The starting design is a 114-residue nanobody that sits against a short helix and the neighboring loops of Fe2+ transport system protein A from Bacillota.

Target sequence: MNKSSQIISSCDMTRRQEGVVAELATDNGSILRKLMSMGILPGTRIKLIQKFPSYVFQVGYTQVAVDREIASVISVNV

Starting nanobody: QVQLQESGGGLVQAGGSLRLSCAASGSTFGIVTMGWYRQAPGKQREFVAISVERDTFYAGSVKGRFTISRDNAKNTVYLQMNSLEPEDTAVYYCNVRTRRGLYWGQGTQVTVSA

Predicted starting complex, target first:
Amino acid sequence: MNKSSQIISSCDMTRRQEGVVAELATDNGSILRKLMSMGILPGTRIKLIQKFPSYVFQVGYTQVAVDREIASVISVNV
Amino acid sequence: QVQLQESGGGLVQAGGSLRLSCAASGSTFGIVTMGWYRQAPGKQREFVAISVERDTFYAGSVKGRFTISRDNAKNTVYLQMNSLEPEDTAVYYCNVRTRRGLYWGQGTQVTVSA
């Protein structure tokens, strides 16, 4: 059983990998508001569904799609 | 460098209220977010609330009970905590993001007794 925790960009998750959002690593207020309004907040569990053509994450009961620029600011504890 | 000073913690009975304050000083130009996190003994630090410009976002466990607000003239963020429950017992940390980085306060203890 793997007990190590690691902070990675959500862009580096593998398909079906789950993690908990650690932080949103940007000083861009518009990006922060967009992500948080989609329910992507520190402490939220997300699962990577798809990387191409866009990043799709399962967040609770919904799926959300973002481009790579937005996905790259999501730091995830896996 | 940004220095953060939290205040307002203490002991309160369940159902009670507290208001936390966090004043930012130093190189405070360009503050992007101000927010609150908390850590209970033996648990990981968890997000509580954040102010991004004029928008606010809350953890589900505190939504409706806690209100974050900012006074930009004083570079101060507040957390009004109502309907407190024993599960809210934790050290509460202020957090500020600027273009230069992410800064944390030293924390203030909130203890909610049954």
């Amino acid at each position: 059983m793997n007990k190590s925790s690691q902070i990675i960009s959500s862009c580096d998750m593998t398909r079906r990998q789950e993690g908990v959002v650690a932080e949103l690593a940007t000083d861009n207020g518009s990006i922060l508001r967009k992500l948080m309004s989609m329910g992507i907040l520190p402490g939220t569990r997300i699962k990577l569904i798809q990387k191409f053509p866009s990043y799709v994450f399962q967040v609770g009961y919904t799926q959300v799609a973002v481009d790579r620029e937005i996905a790259s600011v999501i730091s995830v504890n896996v | 460098q940004v220095q953060l000073q939290e205040s307002g913690g203490g002991l309160v009975q369940a159902g009670g209220s507290l208001r936390l304050s966090c004043a930012a000083s130093g190189s405070t130009f360009g503050i992007v977010t101000m927010g609150w996190y908390r850590q209970a003994p033996g648990k990981q630090r968890e997000f509580v609330a954040i102010s991004v410009e004029r928008d606010t976002f809350y953890a589900g466990s505190v939504k409706g009970r806690f209100t974050i607000s900012r006074d930009n003239a004083k570079n101060t963020v507040y957390l009004q905590m109502n309907s407190l429950e024993p599960e809210d017992t934790a050290v509460y940390y202020c957090n500020v993001r600027t273009r230069r980085g992410l800064y944390w306060g030293q924390g203030t203890q909130v203890t909610v007794s049954a």

All structures here, and every gain, loss or tie, are estimates from computation rather than measurements. Numbering runs sequentially along each chain and follows no antibody scheme.

The binder's CDR2 covers the helix. Ile50 lies against the target's Met36, Val52 against Gly29, Leu32 and Arg33, and Phe57 against Met36 and Leu41, while Glu53 and Asp55 form salt bridges with Arg33. On one side, framework Phe47 rests on the target's Leu41 and Pro42. On the other, CDR1 Val32 meets Asp27, and CDR3 Arg97 pairs with Glu23, hydrogen-bonds to the Thr26 backbone and leans on Thr26 and Asp27.

Each candidate is made from, and compared with, the best design so far, called the reference. Swaps always refer to binder residues.

The first candidate changes Glu53 to Arg, replacing a salt-bridge partner of the target's Arg33. Next to the reference, it is predicted to bind worse. The new arginine only grazes Asp27, and the binder's Val52 and Arg97 lose their packing with Arg33 and Asp27, respectively. A positive charge is probably unwelcome so near the target's own arginine. The starting design remains the reference.

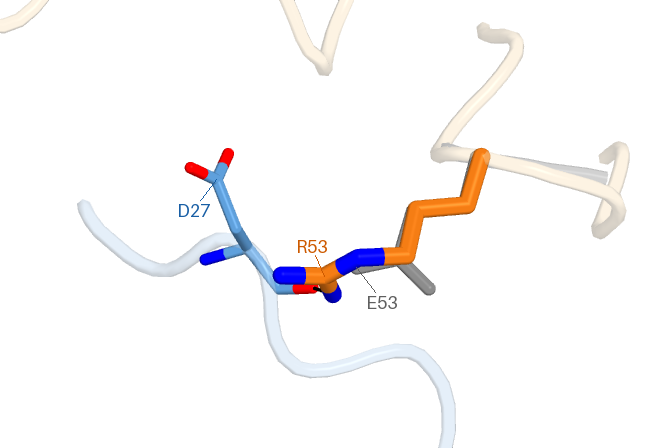
Glu53 to Arg near the target's Asp27, with the old binder laid onto the new pose and, as in all close-ups, the old side chain gray, the new one orange and target residues blue. The close-ups each come from a single predicted structure, whose polar contacts are dashed; the text counts only contacts that most of the models share.

The next candidate combines Ile50 to Val, Glu53 to Gln and Asp55 to Glu. The isoleucine touches the target's Met36, and both acids pair with Arg33. Once these swaps are made, the modelled interaction is strengthened. Val50 still meets Met36, Glu55 keeps the salt bridge, and Gln53 lies over Gly29 and Ser30, hydrogen-bonding to Ser30 and Arg33. Packing against Asp27 passes from the binder's Arg97 to Arg99. One acid may be enough for Arg33, leaving a neutral amide free to engage the start of the helix, though no swap can be credited individually. All three enter the reference.

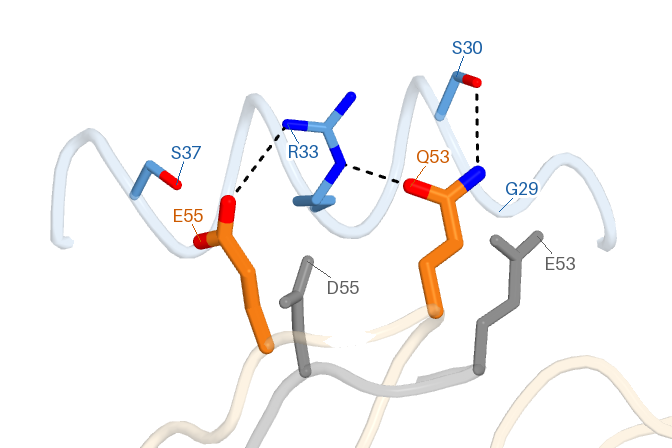
Glu53 to Gln and Asp55 to Glu beside the target's Gly29, Ser30, Arg33 and Ser37.

Thr33 to Met, Phe57 to Leu and Arg99 to Lys come next. Thr33 skims the target's Leu32, Phe57 covers Arg33, Met36 and Ser37, and Arg99 rests on Asp27. Predicted binding strength is far lower than for the reference. The candidate has no reliable placement, so its contacts cannot be read. Losing the broad aromatic ring is a plausible cause, but this combination does not isolate it. The reference stands.

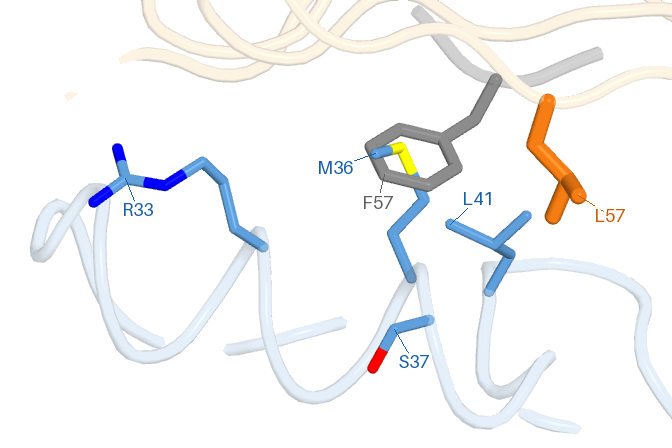
Phe57 to Leu with the target's Arg33, Met36, Ser37 and Leu41.

Arg54 to Gly alters a CDR2 residue that has no consistent contact with the target. The computed effect on binding is favorable. Glycine makes no steady contact either, so contacts do not explain the gain. It may let the loop turn more easily, or it may help by removing a positive charge near the target's Arg33. Gly54 is carried forward.

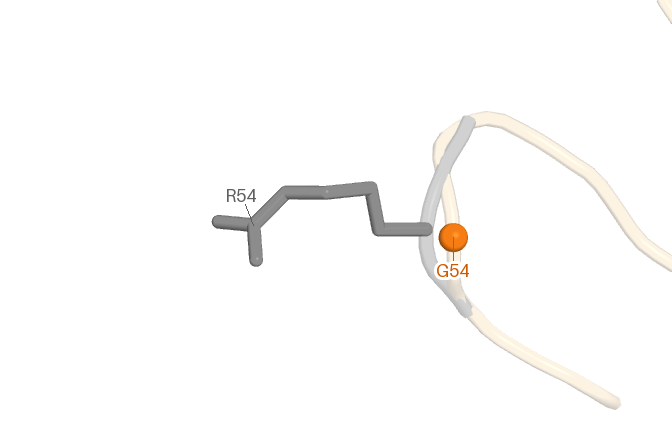
Arg54 to Gly, with no target residue close enough to be drawn.

Phe57 to Leu is then made alone. In the current reference, the ring spans the target's Arg33, Met36, Ser37 and Leu41. The swap is predicted to weaken binding greatly, and no dependable pose emerges. Leucine is also hydrophobic, so the position seems to need more than that, probably a wide, flat surface bridging helix and loop. This swap could by itself account for the earlier loss alongside Met33 and Lys99. Phe57 stays.

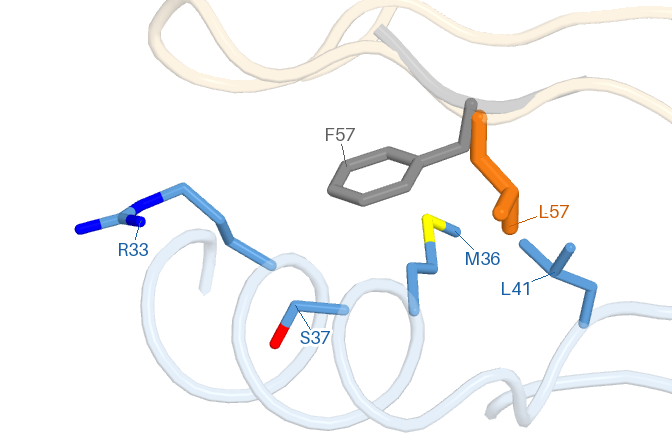
Phe57 to Leu laid onto the earlier pose, beside the target's Arg33, Met36, Ser37 and Leu41.

Another candidate carries Thr33 to Asp, Val52 to Ile and Tyr58 to Thr. Val52 sits against the target's Gly29 and Arg33, while Thr33 and Tyr58 only brush Leu32 and Leu41, respectively. Compared with the reference, it is expected to bind far worse. Asp33 and Thr58 remain marginal, and both Ile52 and the binder's Arg97 gain contact with Leu32, but Gln53 loses its hydrogen bond to Ser30. Isoleucine may crowd the helix, or aspartate may sit poorly beside a leucine. None of the swaps is kept.

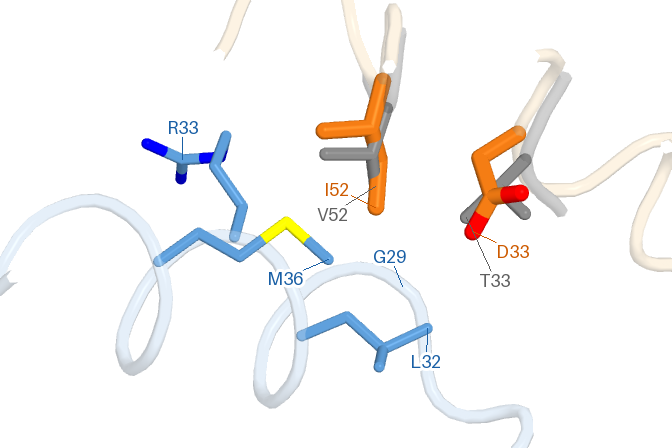
Val52 to Ile and Thr33 to Asp around the target's Gly29, Leu32, Arg33 and Met36.

Val52 to Leu, Phe57 to Asn and Arg99 to Ser change both hydrophobic residues lying over the target's Arg33, along with a slight contact at Asp27. With these in place, the predicted interaction is severely undermined. The binder shifts: Leu52 moves to Met36, and Asn57 meets Leu41 and hydrogen-bonds to the Pro42 backbone, while Ser99 stays at the fringe of Asp27. The binder's Tyr37, Phe47 and Glu55 find new partners in the Ala22 backbone, Gly43 and Met36. However, Phe47 leaves Leu41, Val50 leaves Met36, and Gln53 lets go of Ser30. The new contacts apparently cannot replace the original fit along the helix, and the reference is unchanged.

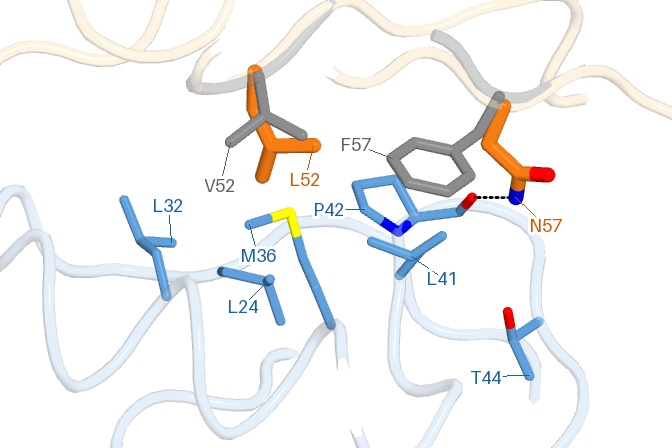
Phe57 to Asn and Val52 to Leu near the target's Leu32, Met36, Leu41 and Pro42, with the old binder laid onto the new pose.

The following candidate has Phe57 to Tyr, Tyr58 to Arg and Leu102 to Tyr. Phe57 covers the target patch from Arg33 to Leu41, whereas Tyr58 just reaches Leu41 and Leu102 just reaches Glu23. Binding seems far weaker than for the reference in the prediction, which settles on no clear pose. The patch may lack room for tyrosine's hydroxyl, although either accompanying swap could be responsible. All three are dropped.

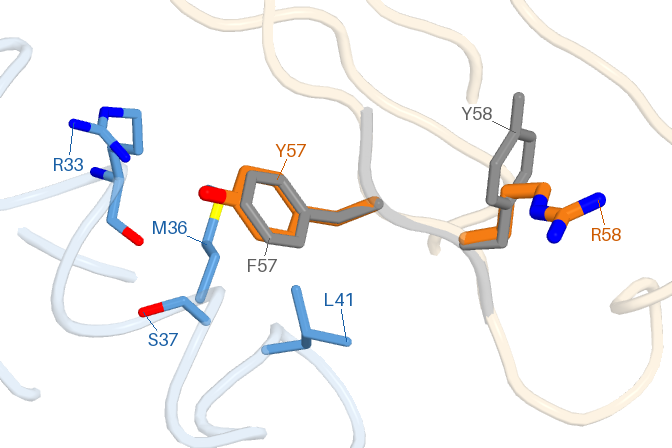
Phe57 to Tyr and Tyr58 to Arg laid onto the earlier pose, with the target's Arg33, Met36, Ser37 and Leu41.

Val32 to Leu, Val50 to Ser and Tyr58 to Gly are made together. Val32 lightly skirts the target's Asp27, Asn28, Gly29 and Leu32, Val50 presses against Met36, and Tyr58 grazes Leu41. The computed effect is strongly unfavorable, and the binder's position becomes uncertain. Serine would take hydrophobic cover away from Met36, and glycine could loosen the strand next to Phe57, but these effects cannot be separated from that of the larger residue at 32. The reference holds.

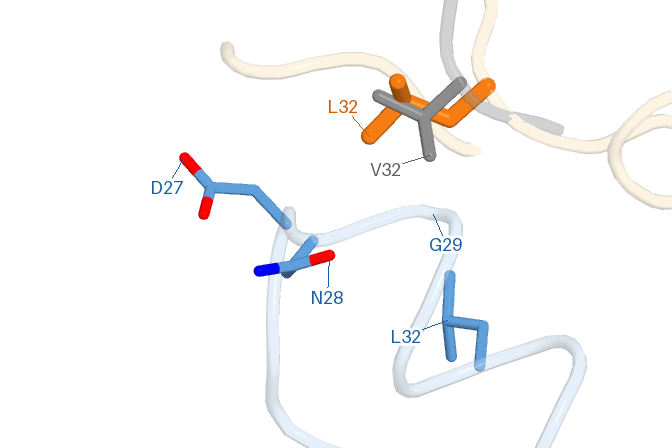
Val32 to Leu beside the target's Asp27, Asn28, Gly29 and Leu32.

Next are Thr33 to Ile, Val50 to Phe and Gln53 to Tyr. Thr33 is at the edge of the target's Leu32, Val50 meets Met36, and Gln53 lies on Gly29 while hydrogen-bonding to Ser30 and Arg33. The set is predicted to weaken binding sharply. Ile33 now contacts Asp27 and Leu32, Phe50 reaches Pro42 as well as Met36, and the binder's Tyr37 hydrogen-bonds to Glu23. Tyr53 still covers Gly29 but makes neither of glutamine's hydrogen bonds. The added bulk probably fails to repay those polar contacts, and the candidate is set aside.

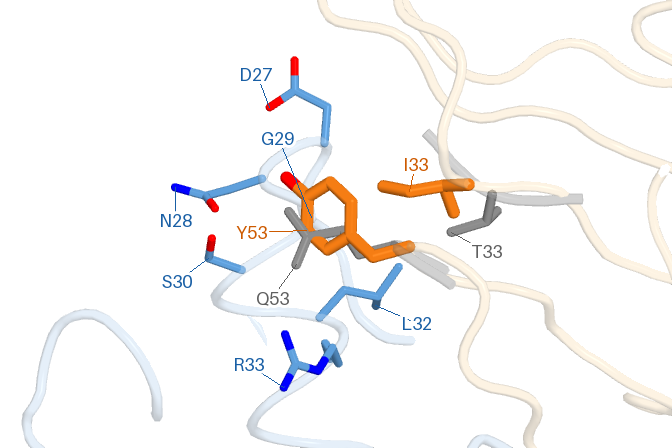
Gln53 to Tyr and Thr33 to Ile along the target's Asp27, Gly29, Ser30, Leu32 and Arg33.

Arg99 to Ile replaces a CDR3 residue in slight contact with the target's Asp27. This candidate and the reference are predicted to bind about equally well. Isoleucine's contact is just as slight, which suggests that the arginine's charge contributes little despite the nearby acid. The reference keeps Arg99.

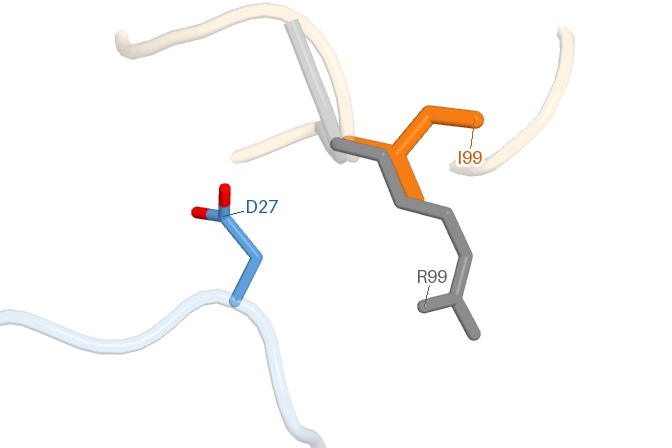
Arg99 to Ile next to the target's Asp27.

Val52 to Ser changes the side chain nestled against the target's Gly29 and Arg33. Once it is made, the modelled interaction is heavily undermined, with no trustworthy pose. Because glycine has no side chain, it leaves a shallow spot on the helix that valine likely fills and the smaller, polar serine cannot. The candidates with isoleucine or leucine here also fared poorly, consistent with a narrow size preference, though both carried other swaps. Val52 stays.

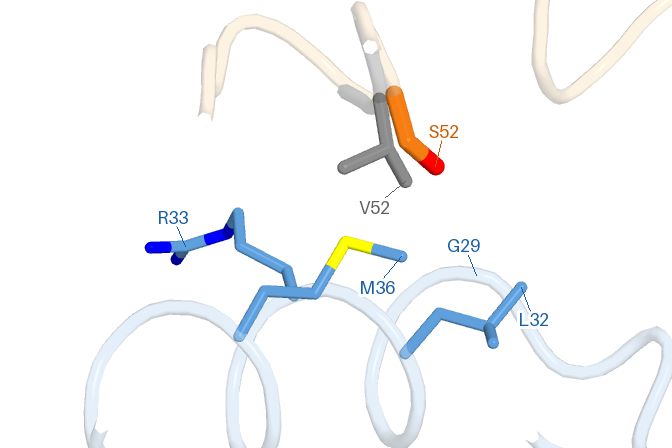
Val52 to Ser laid onto the earlier pose, with the target's Gly29, Leu32, Arg33 and Met36.

Tyr58 to Phe removes the hydroxyl from a ring that only brushes the target's Leu41. Computed binding strength seems level with the reference. Phenylalanine makes the same glancing contact, so the hydroxyl appears dispensable. The swap is not adopted.

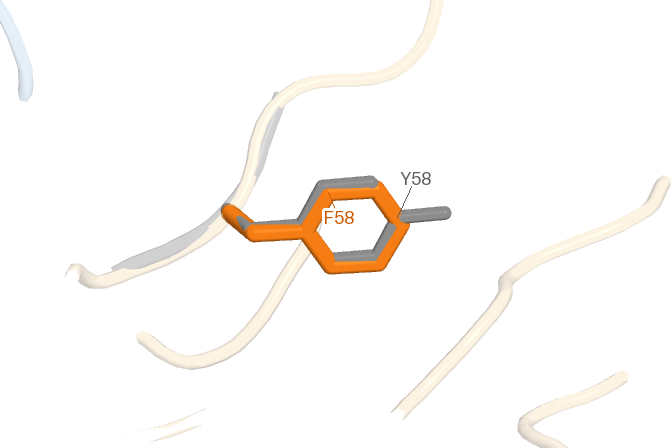
Tyr58 to Phe, with no target residue near enough to be drawn.

A further candidate joins Tyr58 to Phe and Arg99 to Ile with Thr98 to Val. Tyr58 is at the margin of the target's Leu41, and the other two are at the margin of Asp27. The predicted effect is favorable. Phe58 and Val98 remain peripheral, but Ile99 and the binder's Arg97 now sit firmly against Asp27, and the backbone of Arg100 hydrogen-bonds to it. CDR3 appears to settle closer to this target loop. Since the swaps at 58 and 99 were each neutral alone, the gain may come from Val98 or from the combination. This candidate becomes the reference.

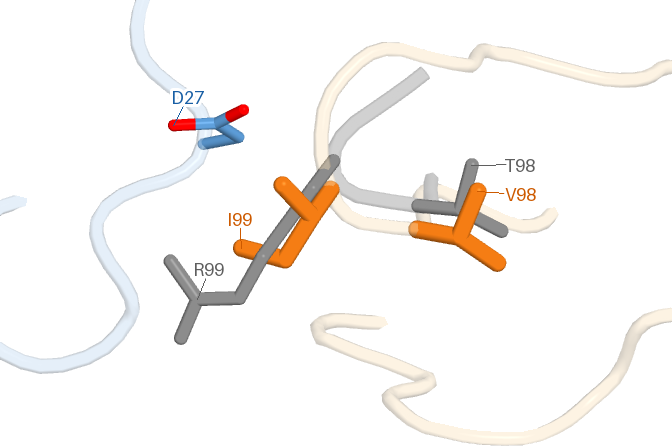
Arg99 to Ile and Thr98 to Val beside the target's Asp27.

Val52 to Asn, Phe57 to Met and Arg100 to Lys follow. Val52 contacts the target's Gly29 and Arg33, Phe57 spans Arg33, Met36, Ser37 and Leu41, and Arg100 bonds to Asp27 through its backbone. Together they are predicted to weaken binding greatly, leaving the pose unresolved. Lysine could offer the same backbone bond, so the likelier causes are polar asparagine and flexible methionine at two positions already seen to be sensitive. The reference is retained.

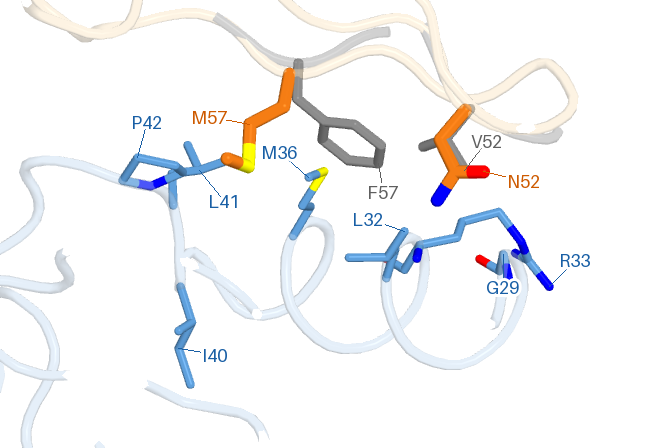
Phe57 to Met and Val52 to Asn laid onto the earlier pose, with the target's Gly29, Leu32, Arg33, Met36 and Leu41.

Val32 to Ser, Phe57 to Gln and Arg97 to Gln make up another candidate. Val32 lightly touches the target's Asp27, Gly29 and Leu32, and Phe57 covers its patch around Met36. Arg97 lies along Thr26 and Asp27 and hydrogen-bonds to the backbones of Leu24 and Thr26. Next to the reference, the candidate is expected to bind far worse, and it cannot be placed with confidence. Losing the ring may be enough, and the shorter glutamine at 97 might also miss the target backbone. None of these is kept.

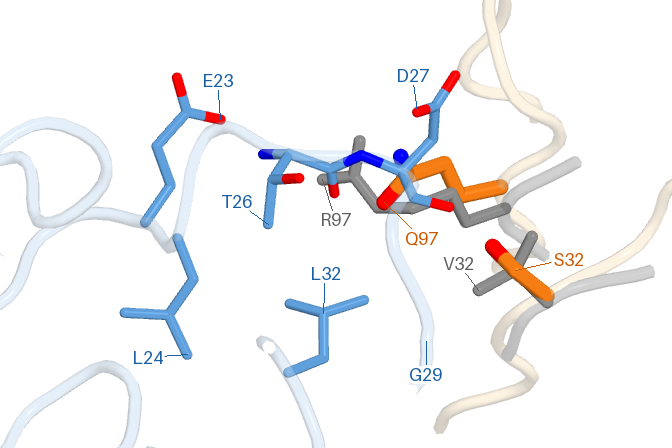
Arg97 to Gln and Val32 to Ser laid onto the earlier pose, near the target's Glu23, Leu24, Thr26, Asp27 and Leu32.

The best design overall carries Ile50 to Val, Glu53 to Gln, Arg54 to Gly, Asp55 to Glu, Tyr58 to Phe, Thr98 to Val and Arg99 to Ile. It is predicted to bind far better than the starting design, with a confidently modelled interface.

Final nanobody: QVQLQESGGGLVQAGGSLRLSCAASGSTFGIVTMGWYRQAPGKQREFVAVSVQGETFFAGSVKGRFTISRDNAKNTVYLQMNSLEPEDTAVYYCNVRVIRGLYWGQGTQVTVSA

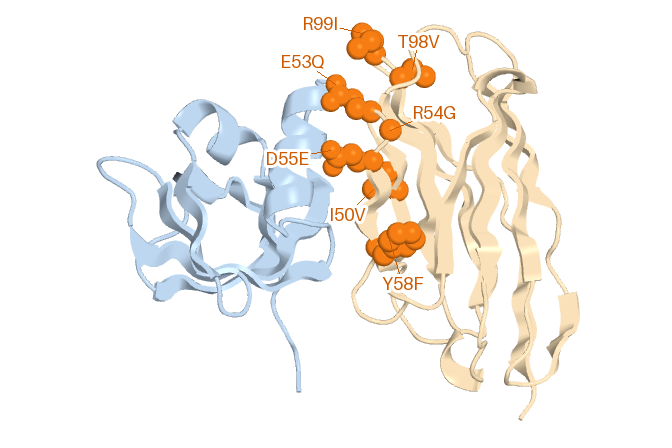
The whole final complex, with the target pale blue, the binder pale orange and side chains that differ from the start as orange spheres.

For this target, the predictions favor a closely fitted hydrophobic center: Phe57 across the target's Arg33, Met36, Ser37 and Leu41, compact valines at 52 against Gly29 and at 50 against Met36, and Phe47 on Leu41 and Pro42. The evidence is strongest at 57 and 52, where single swaps cause large predicted losses; Phe47 was never varied.

Around that center, the predictions favor an acid at 55 for the target's Arg33, a neutral amide at 53 for Ser30 and Arg33, and glycine at 54. In CDR3, the favored arrangement has Arg97 bonding to the Leu24 and Thr26 backbones, with Val98 and Ile99 beside Asp27 and the backbone of residue 100 bonding to it. Position 58 accepts either tyrosine or phenylalanine.

The changes to avoid are a positive charge at 53, a smaller polar residue at 52 and loss of the ring at 57. Extra bulk at 50, 52 or 53 and tyrosine at 57 also look risky, though they were tested only in combinations. Added contacts are not expected to help when they come at the cost of the packing and hydrogen bonds along the target helix.